Designing a minibinder against RacD1

Target, bacterial RacD1: MTCKAEKIVGILGGMGPEATVDLMQRIISLTPATDDLDHIRCIVDNNPKVPSRIKAIIEGIGEDPGPCMADMGRRLETWGADFLVIACNTAHHYYQAVQDAVNIPVIHIVGLVTDHLIQKYPEHKKIGMLASPAVAMTGLYTKRFQSKGLIDIWPKPEVQQQMLEVIKSVKKGESGPEVTNRYKNICRHLAEQGATLAVVACTELSALDCNLPIPAVDAAQVLAQEIVDVAKNRKPLVTYI

Starting binder: MKVLTLEDFEKMSYEEFKEWFLDRFGNFFRKQLELDKDAAREYAEYWFNFFMSELGLSPKEIIKLLYFLFDGDDSYFN

The two are predicted to dock like this:
Amino acid sequence: MTCKAEKIVGILGGMGPEATVDLMQRIISLTPATDDLDHIRCIVDNNPKVPSRIKAIIEGIGEDPGPCMADMGRRLETWGADFLVIACNTAHHYYQAVQDAVNIPVIHIVGLVTDHLIQKYPEHKKIGMLASPAVAMTGLYTKRFQSKGLIDIWPKPEVQQQMLEVIKSVKKGESGPEVTNRYKNICRHLAEQGATLAVVACTELSALDCNLPIPAVDAAQVLAQEIVDVAKNRKPLVTYI
Amino acid sequence: MKVLTLEDFEKMSYEEFKEWFLDRFGNFFRKQLELDKDAAREYAEYWFNFFMSELGLSPKEIIKLLYFLFDGDDSYFN
Repeated sequence: MTCKAEKIVGILGGMGPEATVDLMQRIISLTPATDDLDHIRCIVDNNPKVPSRIKAIIEGIGEDPGPCMADMGRRLETWGADFLVIACNTAHHYYQAVQDAVNIPVIHIVGLVTDHLIQKYPEHKKIGMLASPAVAMTGLYTKRFQSKGLIDIWPKPEVQQQMLEVIKSVKKGESGPEVTNRYKNICRHLAEQGATLAVVACTELSALDCNLPIPAVDAAQVLAQEIVDVAKNRKPLVTYI
Repeated sequence: MKVLTLEDFEKMSYEEFKEWFLDRFGNFFRKQLELDKDAAREYAEYWFNFFMSELGLSPKEIIKLLYFLFDGDDSYFN
């Protein structure tokens, strides 16, 4: 008889809804299971109605996502979640609003990914970022990497335009050689700048099945594995702040 | 406080749009990254130049791209 009840994860989702479903699928795939009862209980607020993350900044008036996300966190906690995750890299701008609203830990994906790189890839100090300009623009990986002795390598602006083209193609359902070769070339560009390992932090890019010129770590996969390990009591619950 | 529309952004001079961008995104980055005011403005200027100079985007295109990047609004691609 197992002495310890499994933990329930609460997922603040909908930013976007496809990324939330992708995370749920990864959790299922990573869970060792012989029947449905072995799977993790997830309480998911797949809420595409979270106010615009950028409108208030652009237009000067608009509903702040922070209070909405804080309310999502409180409701997930009340519903029985033992810990929370935010299924969106850029939404971590509102991480503190969520953590302040609840008494349960909120896992910070950027801190988690950073610690994972240090623990599992200790010889890799220069990390190529395969992500949209939004992730770069938030600066969250740069700030965390600097505090931990890692160097984030981003595409130069002209190559970042090529990244937007790859993302556009994937959203149109295109994944043939033209798209994958462009993606490989972007990764090669990161390697030429000294990156020895890449982090993929974009759902569209994760969908591309191709051999990259350096090893890659998928941020959503790292998060999904952490969720499984914590929920199954294989790891202590850490926020990674 | 005036609500800004896409039409309003199209009417801005380069200098007006730059000052708007640096003010709004400087304040955003100051809070998010816990930077002092000058460092936050410098970071915002990097991204202003990224959009305006390196990508060659108009103010309207930048606004649409920001909505895509943060909200998933695909109108930028059309």

The site on RacD1 has three main parts. A stretch from Ser52 to Ile61 presents several isoleucines among charged residues, a central patch surrounds Met137 with His93 nearby, and a helix runs from Pro157 to Lys171. The 78-residue binder meets them mainly through its second, third and fourth helices. All structures and binding effects described here come from computation, not experiment. Each trial mutates the binder and is compared with the baseline, the best design up to that point.

1. V3A with Q32V is predicted to stabilize the complex. In the binder's opening loop, Ala3 only grazes target Ile61, which valine packed against. In helix 2, Val32 gives up glutamine's hydrogen bonds to target His93 and Thr138 but still rests on His93. A compact nonpolar group may suit this spot, though either mutation could supply the gain. Both enter the baseline.

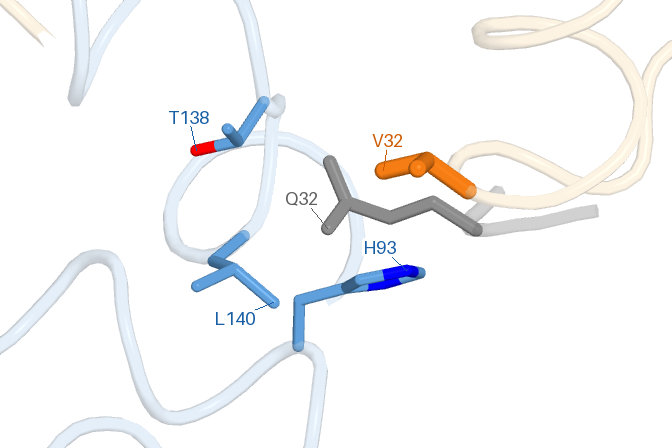
Q32V beside target His93, Thr138 and Leu140, with the old side chain gray, the new one orange and target residues blue. Only one of the repeated predictions is pictured each time, with dashes for its possible hydrogen bonds; the text counts only contacts that most of the models share.

2. F68V with D71N is expected to give a much weaker binder. Both lie in helix 4. Val68 no longer reaches target Ile167 and Lys171, while Asn71 loses aspartate's salt bridge to target Arg53 and its hydrogen bonds to Ser52 and the Arg53 backbone. Removing both bulk and charge probably loosens this helix on either side.

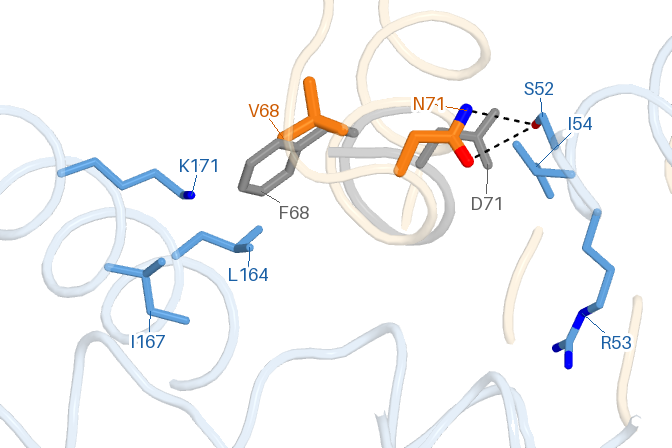
D71N and F68V with target Ser52, Arg53, Ile167 and Lys171.

3. With Y43F and F77M, predicted affinity is lower. Phe43 in helix 3 still touches target Met137 but lacks the hydroxyl that bonded to the backbone of Ala136 and Met137. Near the binder's end, Met77 keeps target Lys168 and adds Lys171 and Lys172. The missing hydrogen bonds are a plausible cost, though not tested alone.

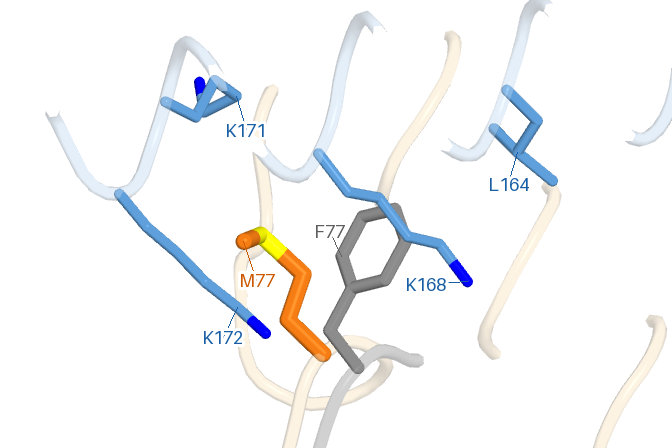
F77M near target Lys168, Lys171 and Lys172.

4. R24M and F50M together are predicted to be deleterious. Met24 in helix 2 stays against target Ile57 but cannot reproduce arginine's hydrogen bonds to the backbone of Ile57 and Ile58. Met50 in helix 3 keeps the ring's contacts with target Pro157 and Gln160, so the clearest loss is polar.

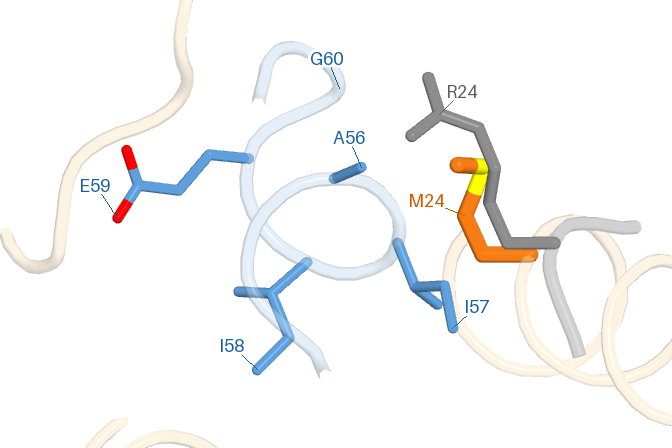
R24M alongside target Ile57 and Ile58.

5. F28N with F70L makes the design far less likely to bind, by the model. No reliable placement of the binder emerges, so new contacts cannot be read. In the baseline, Phe28 in helix 2 covers target Ile57, and Phe70 in helix 4 sits among target Ile54, Ala134, Met137 and Thr138. Smaller side chains presumably leave these surfaces poorly filled.

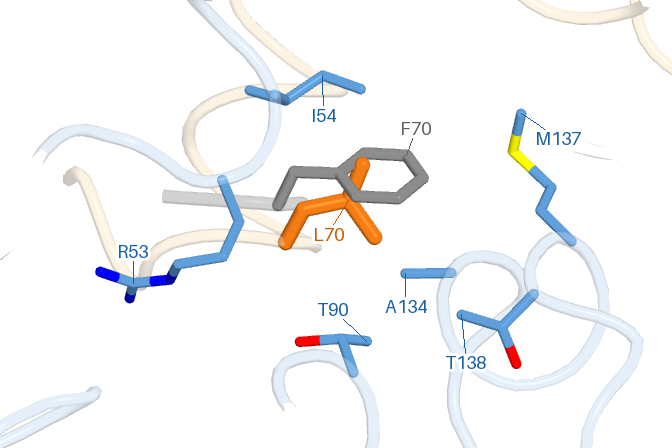
F70L among target Ile54, Ala134, Met137 and Thr138.

6. The pair L4Y and W20V is predicted to destabilize the complex. Tyr4 preserves the opening loop's backbone hydrogen bond to target Glu59 but not leucine's packing there. Val20 in helix 2 falls short of target Ile58, which tryptophan covered, and binder Arg24 loses its bond to the Ile57 backbone. Thinner coverage of the isoleucines may explain the decline.

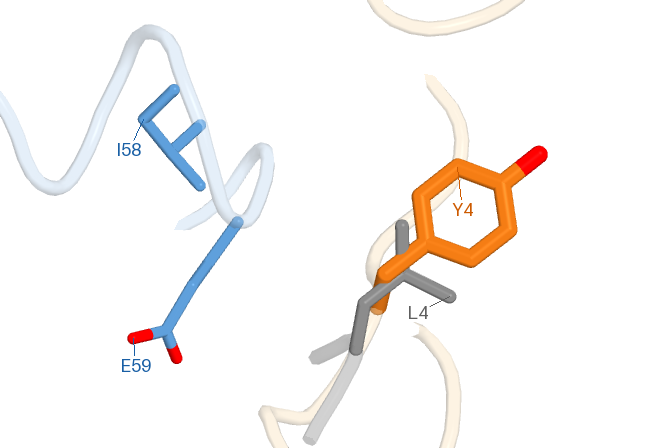
L4Y next to target Ile58 and Glu59.

7. Predicted affinity falls sharply with L69D and F70G, neighbors in helix 4. Asp69 loses leucine's contact with target Pro133, and Gly70 vacates the space among target Ile54, Ala134, Met137 and Thr138. The binder shifts, breaking its backbone bond to target Glu59. A charge and a cavity are probably both unwelcome on this largely nonpolar surface.

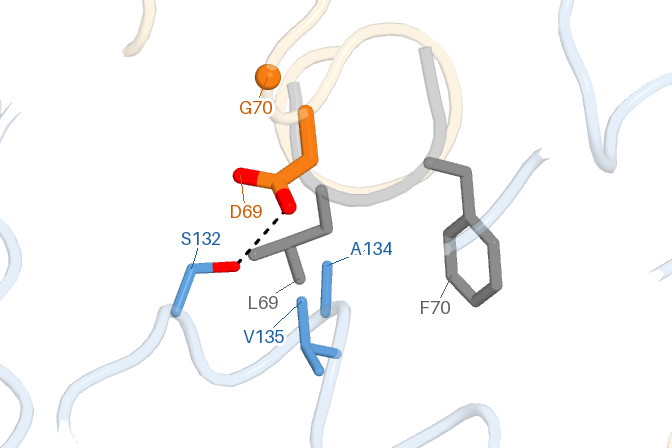
F70G and L69D near target Ser132, Ala134 and Val135, with the old binder superimposed on the new pose.

8. F25Y with Y67F is predicted to be strongly deleterious. Tyr25 in helix 2 keeps its contacts with target Ile54, Ile57 and Met137. Phe67 in helix 4 stays on target Ile54, Lys55 and Ile58, but now touches Glu59 without hydrogen bonding. Such small contact changes hardly explain the penalty; burying the new Tyr25 hydroxyl among nonpolar groups might contribute.

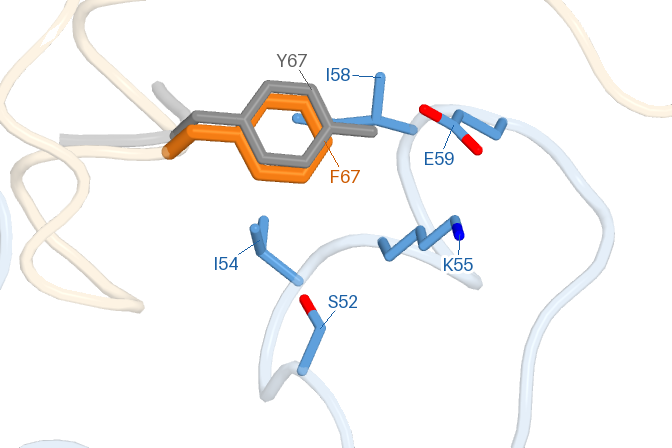
Y67F against target Ile54, Lys55, Ile58 and Glu59.

9. Combining F28Y and F29L in helix 2 yields what is expected to be a weaker binder. Tyr28 adds target Ile54 to its contact with Ile57, and Leu29 still meets target Met137. However, binder Arg24 and Phe25 both lose interactions with Ile57, suggesting that the helix sits less snugly.

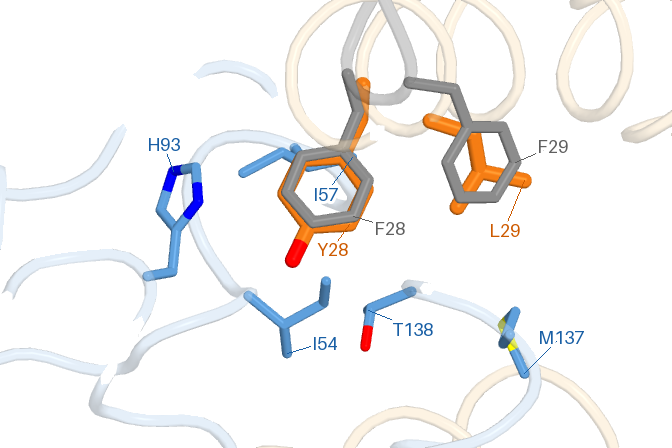
F28Y and F29L with target Ile54, Ile57 and Met137.

10. With L33R and E54I, predicted affinity is higher. At the end of helix 2, leucine touched target Gly139, whereas Arg33 lies against Thr138 and hydrogen bonds to the Ala136 backbone. In helix 3, the binder's new Ile54 keeps target Pro157, adds Gln161 and removes a negative charge from beside Glu158. The new bond and the relief of repulsion could each help. Both mutations join the baseline.

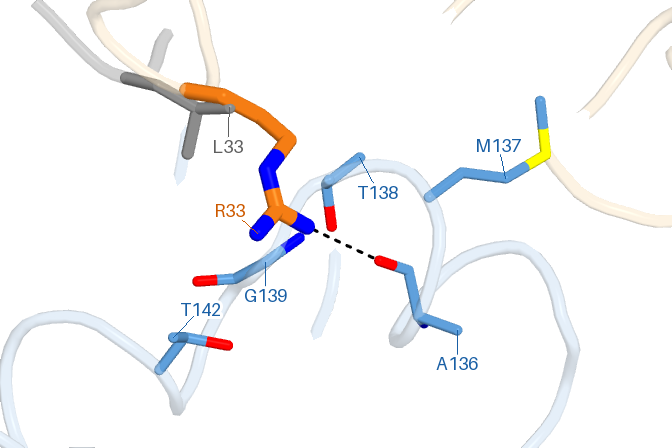
L33R beside target Ala136, Thr138 and Gly139.

11. I54T with D74Y is predicted to be neutral. Binder Thr54 touches target Pro157 and Gln161 as isoleucine did. In the final loop, Tyr74 trades a salt bridge with target Lys171 for a hydrogen bond and packing against the same lysine. Both positions appear to allow alternatives, unless their effects cancel. The baseline is unchanged.

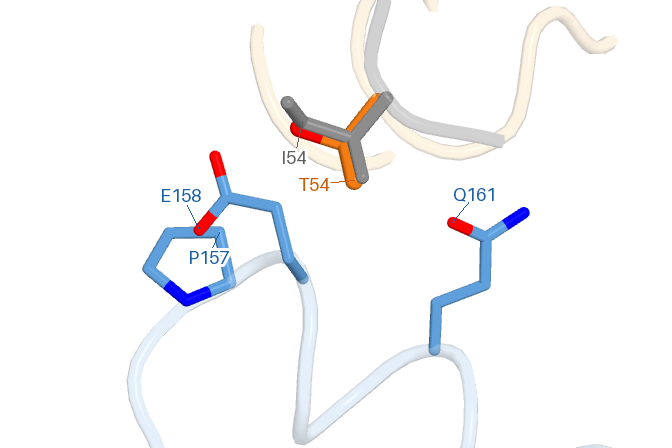
I54T near target Pro157, Glu158 and Gln161.

12. F9D together with F29L is predicted to destabilize the complex severely. Asp9 in helix 1 abandons target Ile58, Leu29 loses Met137, and the opening loop releases target Glu59 and Ile61. The charged aspartate is a poor partner for isoleucine, which may be why this pair is more costly than F29L with F28Y.

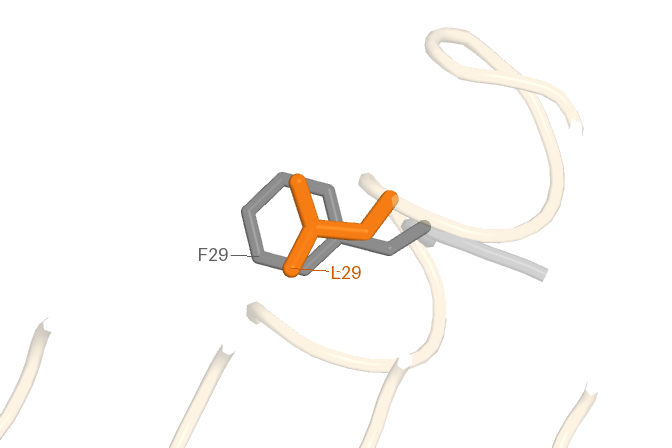
F29L with the old binder superimposed on the new pose and no target residue near enough to show.

13. By the model, a design carrying F29V and R33E is much less likely to bind. Its position on the target is too uncertain to assign contacts. Chemically, valine offers target Met137 less surface than phenylalanine, and glutamate cannot donate arginine's hydrogen bond to the Ala136 backbone. Either could unseat helix 2.

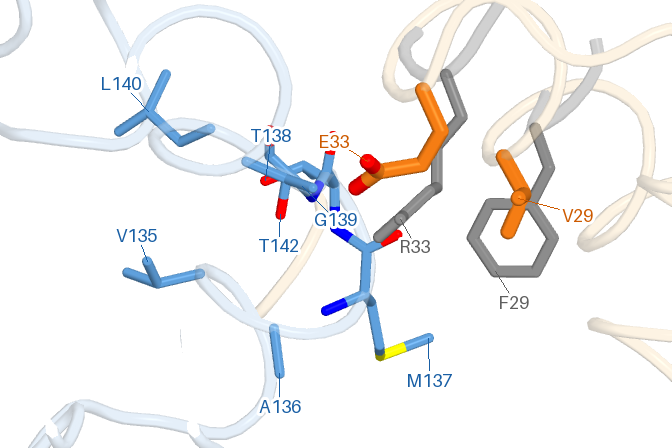
R33E and F29V near target Ala136, Met137 and Thr138, with the variant placed on the baseline's pose.

14. L65A and L69F leave predicted affinity about the same. Ala65 in helix 4 withdraws from target Leu164, but Phe69, one turn along, reaches it while keeping Pro133. The larger ring seems to compensate for the shortened neighbor. Neither mutation is carried forward.

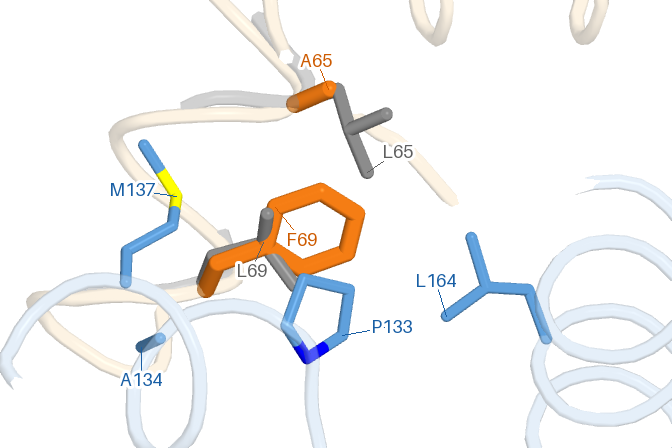
L69F and L65A with target Pro133 and Leu164.

15. L55A with F77L is expected to produce a far weaker binder. Ala55 in helix 3 loses leucine's contacts with target Gln161 and Leu164, and Leu77 loses the ring's contacts with Lys168 and Lys171. Both retreat from the same target helix, and little appears to compensate.

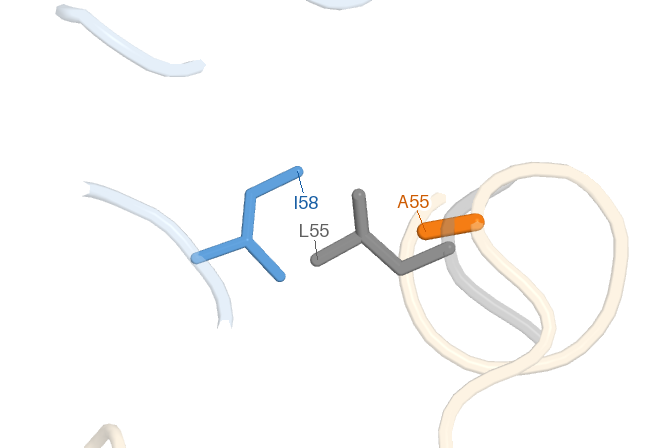
L55A with target Ile58, the old binder superimposed on the new pose.

16. Predicted affinity is much lower with F29Y and K31Q in helix 2. Position 31 has no lasting target contact before or after. Tyr29 stays on target Met137 and gains a hydrogen bond to its backbone, but binder Phe28 and Val32 leave Thr138, and Arg33 loses its bond to Ala136. Accommodating the hydroxyl may disturb these neighbors.

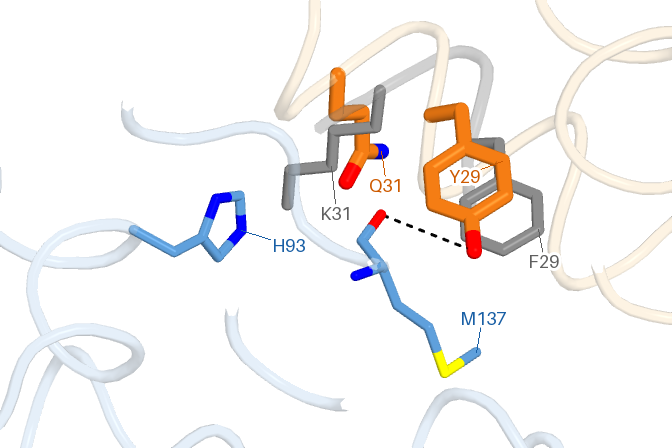
F29Y and K31Q with target His93 and Met137.

17. I54L with D71W is predicted to be highly deleterious. Binder Leu54 keeps target Gln161 but loses Pro157. Trp71 packs against target Lys55 and Glu59 and hydrogen bonds to the latter, abandoning aspartate's network with Ser52 and Arg53. That network also vanishes in trial 2, which suggests it matters, although neither trial isolates it.

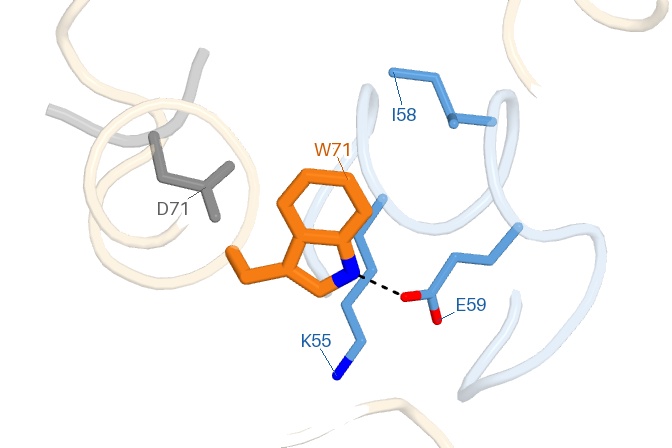
D71W near target Lys55, Ile58 and Glu59, with the old binder superimposed on the new pose.

18. V32F with Y67A is predicted to destabilize the complex. Phe32 keeps target His93 but loses Thr138. Ala67 merely brushes target Ile54, giving up tyrosine's packing and its hydrogen bond to Glu59, a likely cost. Since this decline is milder than in trial 8, losing that bond alone probably does not explain the earlier result.

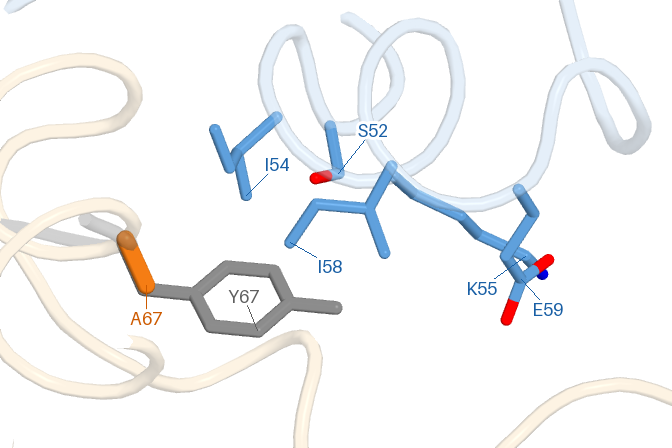
Y67A facing target Ile54, Lys55, Ile58 and Glu59.

The best design comes from trial 10 and carries V3A, Q32V, L33R and E54I. Its interface is modelled with confidence, and it is expected to be a much stronger binder than the starting design.

Final binder: MKALTLEDFEKMSYEEFKEWFLDRFGNFFRKVRELDKDAAREYAEYWFNFFMSILGLSPKEIIKLLYFLFDGDDSYFN

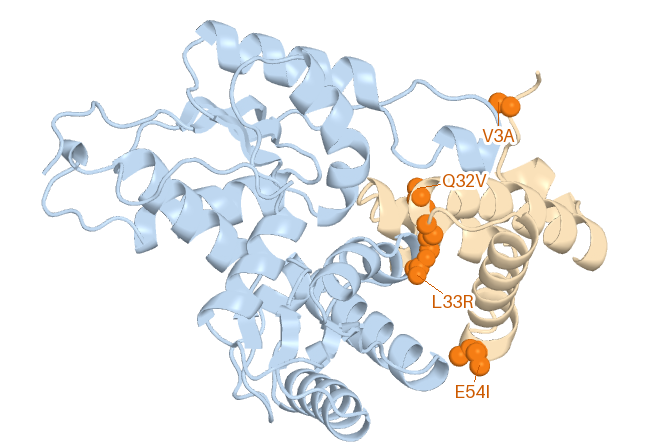
The final complex, with the target pale blue, the binder pale orange and side chains that differ from the start as orange spheres.

The predictions favor broad nonpolar coverage of RacD1, secured by well-placed polar groups. Because mutations come in pairs, preferences at single positions remain inferences. Binder Phe9, Trp20, Phe25, Phe28 and Tyr67 cover target Ile54, Ile57 and Ile58, while Phe29 and Phe70 meet Met137. Every tested replacement of those last two rings occurs in a design predicted to be weaker. Along the target's Pro157 to Lys171 helix, the model favors large hydrophobic residues at binder positions 50, 55, 68 and 77, with Leu164 covered from position 65 or 69.

The favored polar anchors are binder Asp71 against target Ser52 and Arg53, and binder Arg24, Arg33 and Tyr43 bonding to the target backbone. Compact valine appears to suit binder position 32, and uncharged isoleucine or threonine position 54, near target Glu158. The predictions argue against shrinking the central rings, adding hydroxyls at binder positions 25 and 29, removing the polar anchors, or placing acids against nonpolar surfaces or other acids.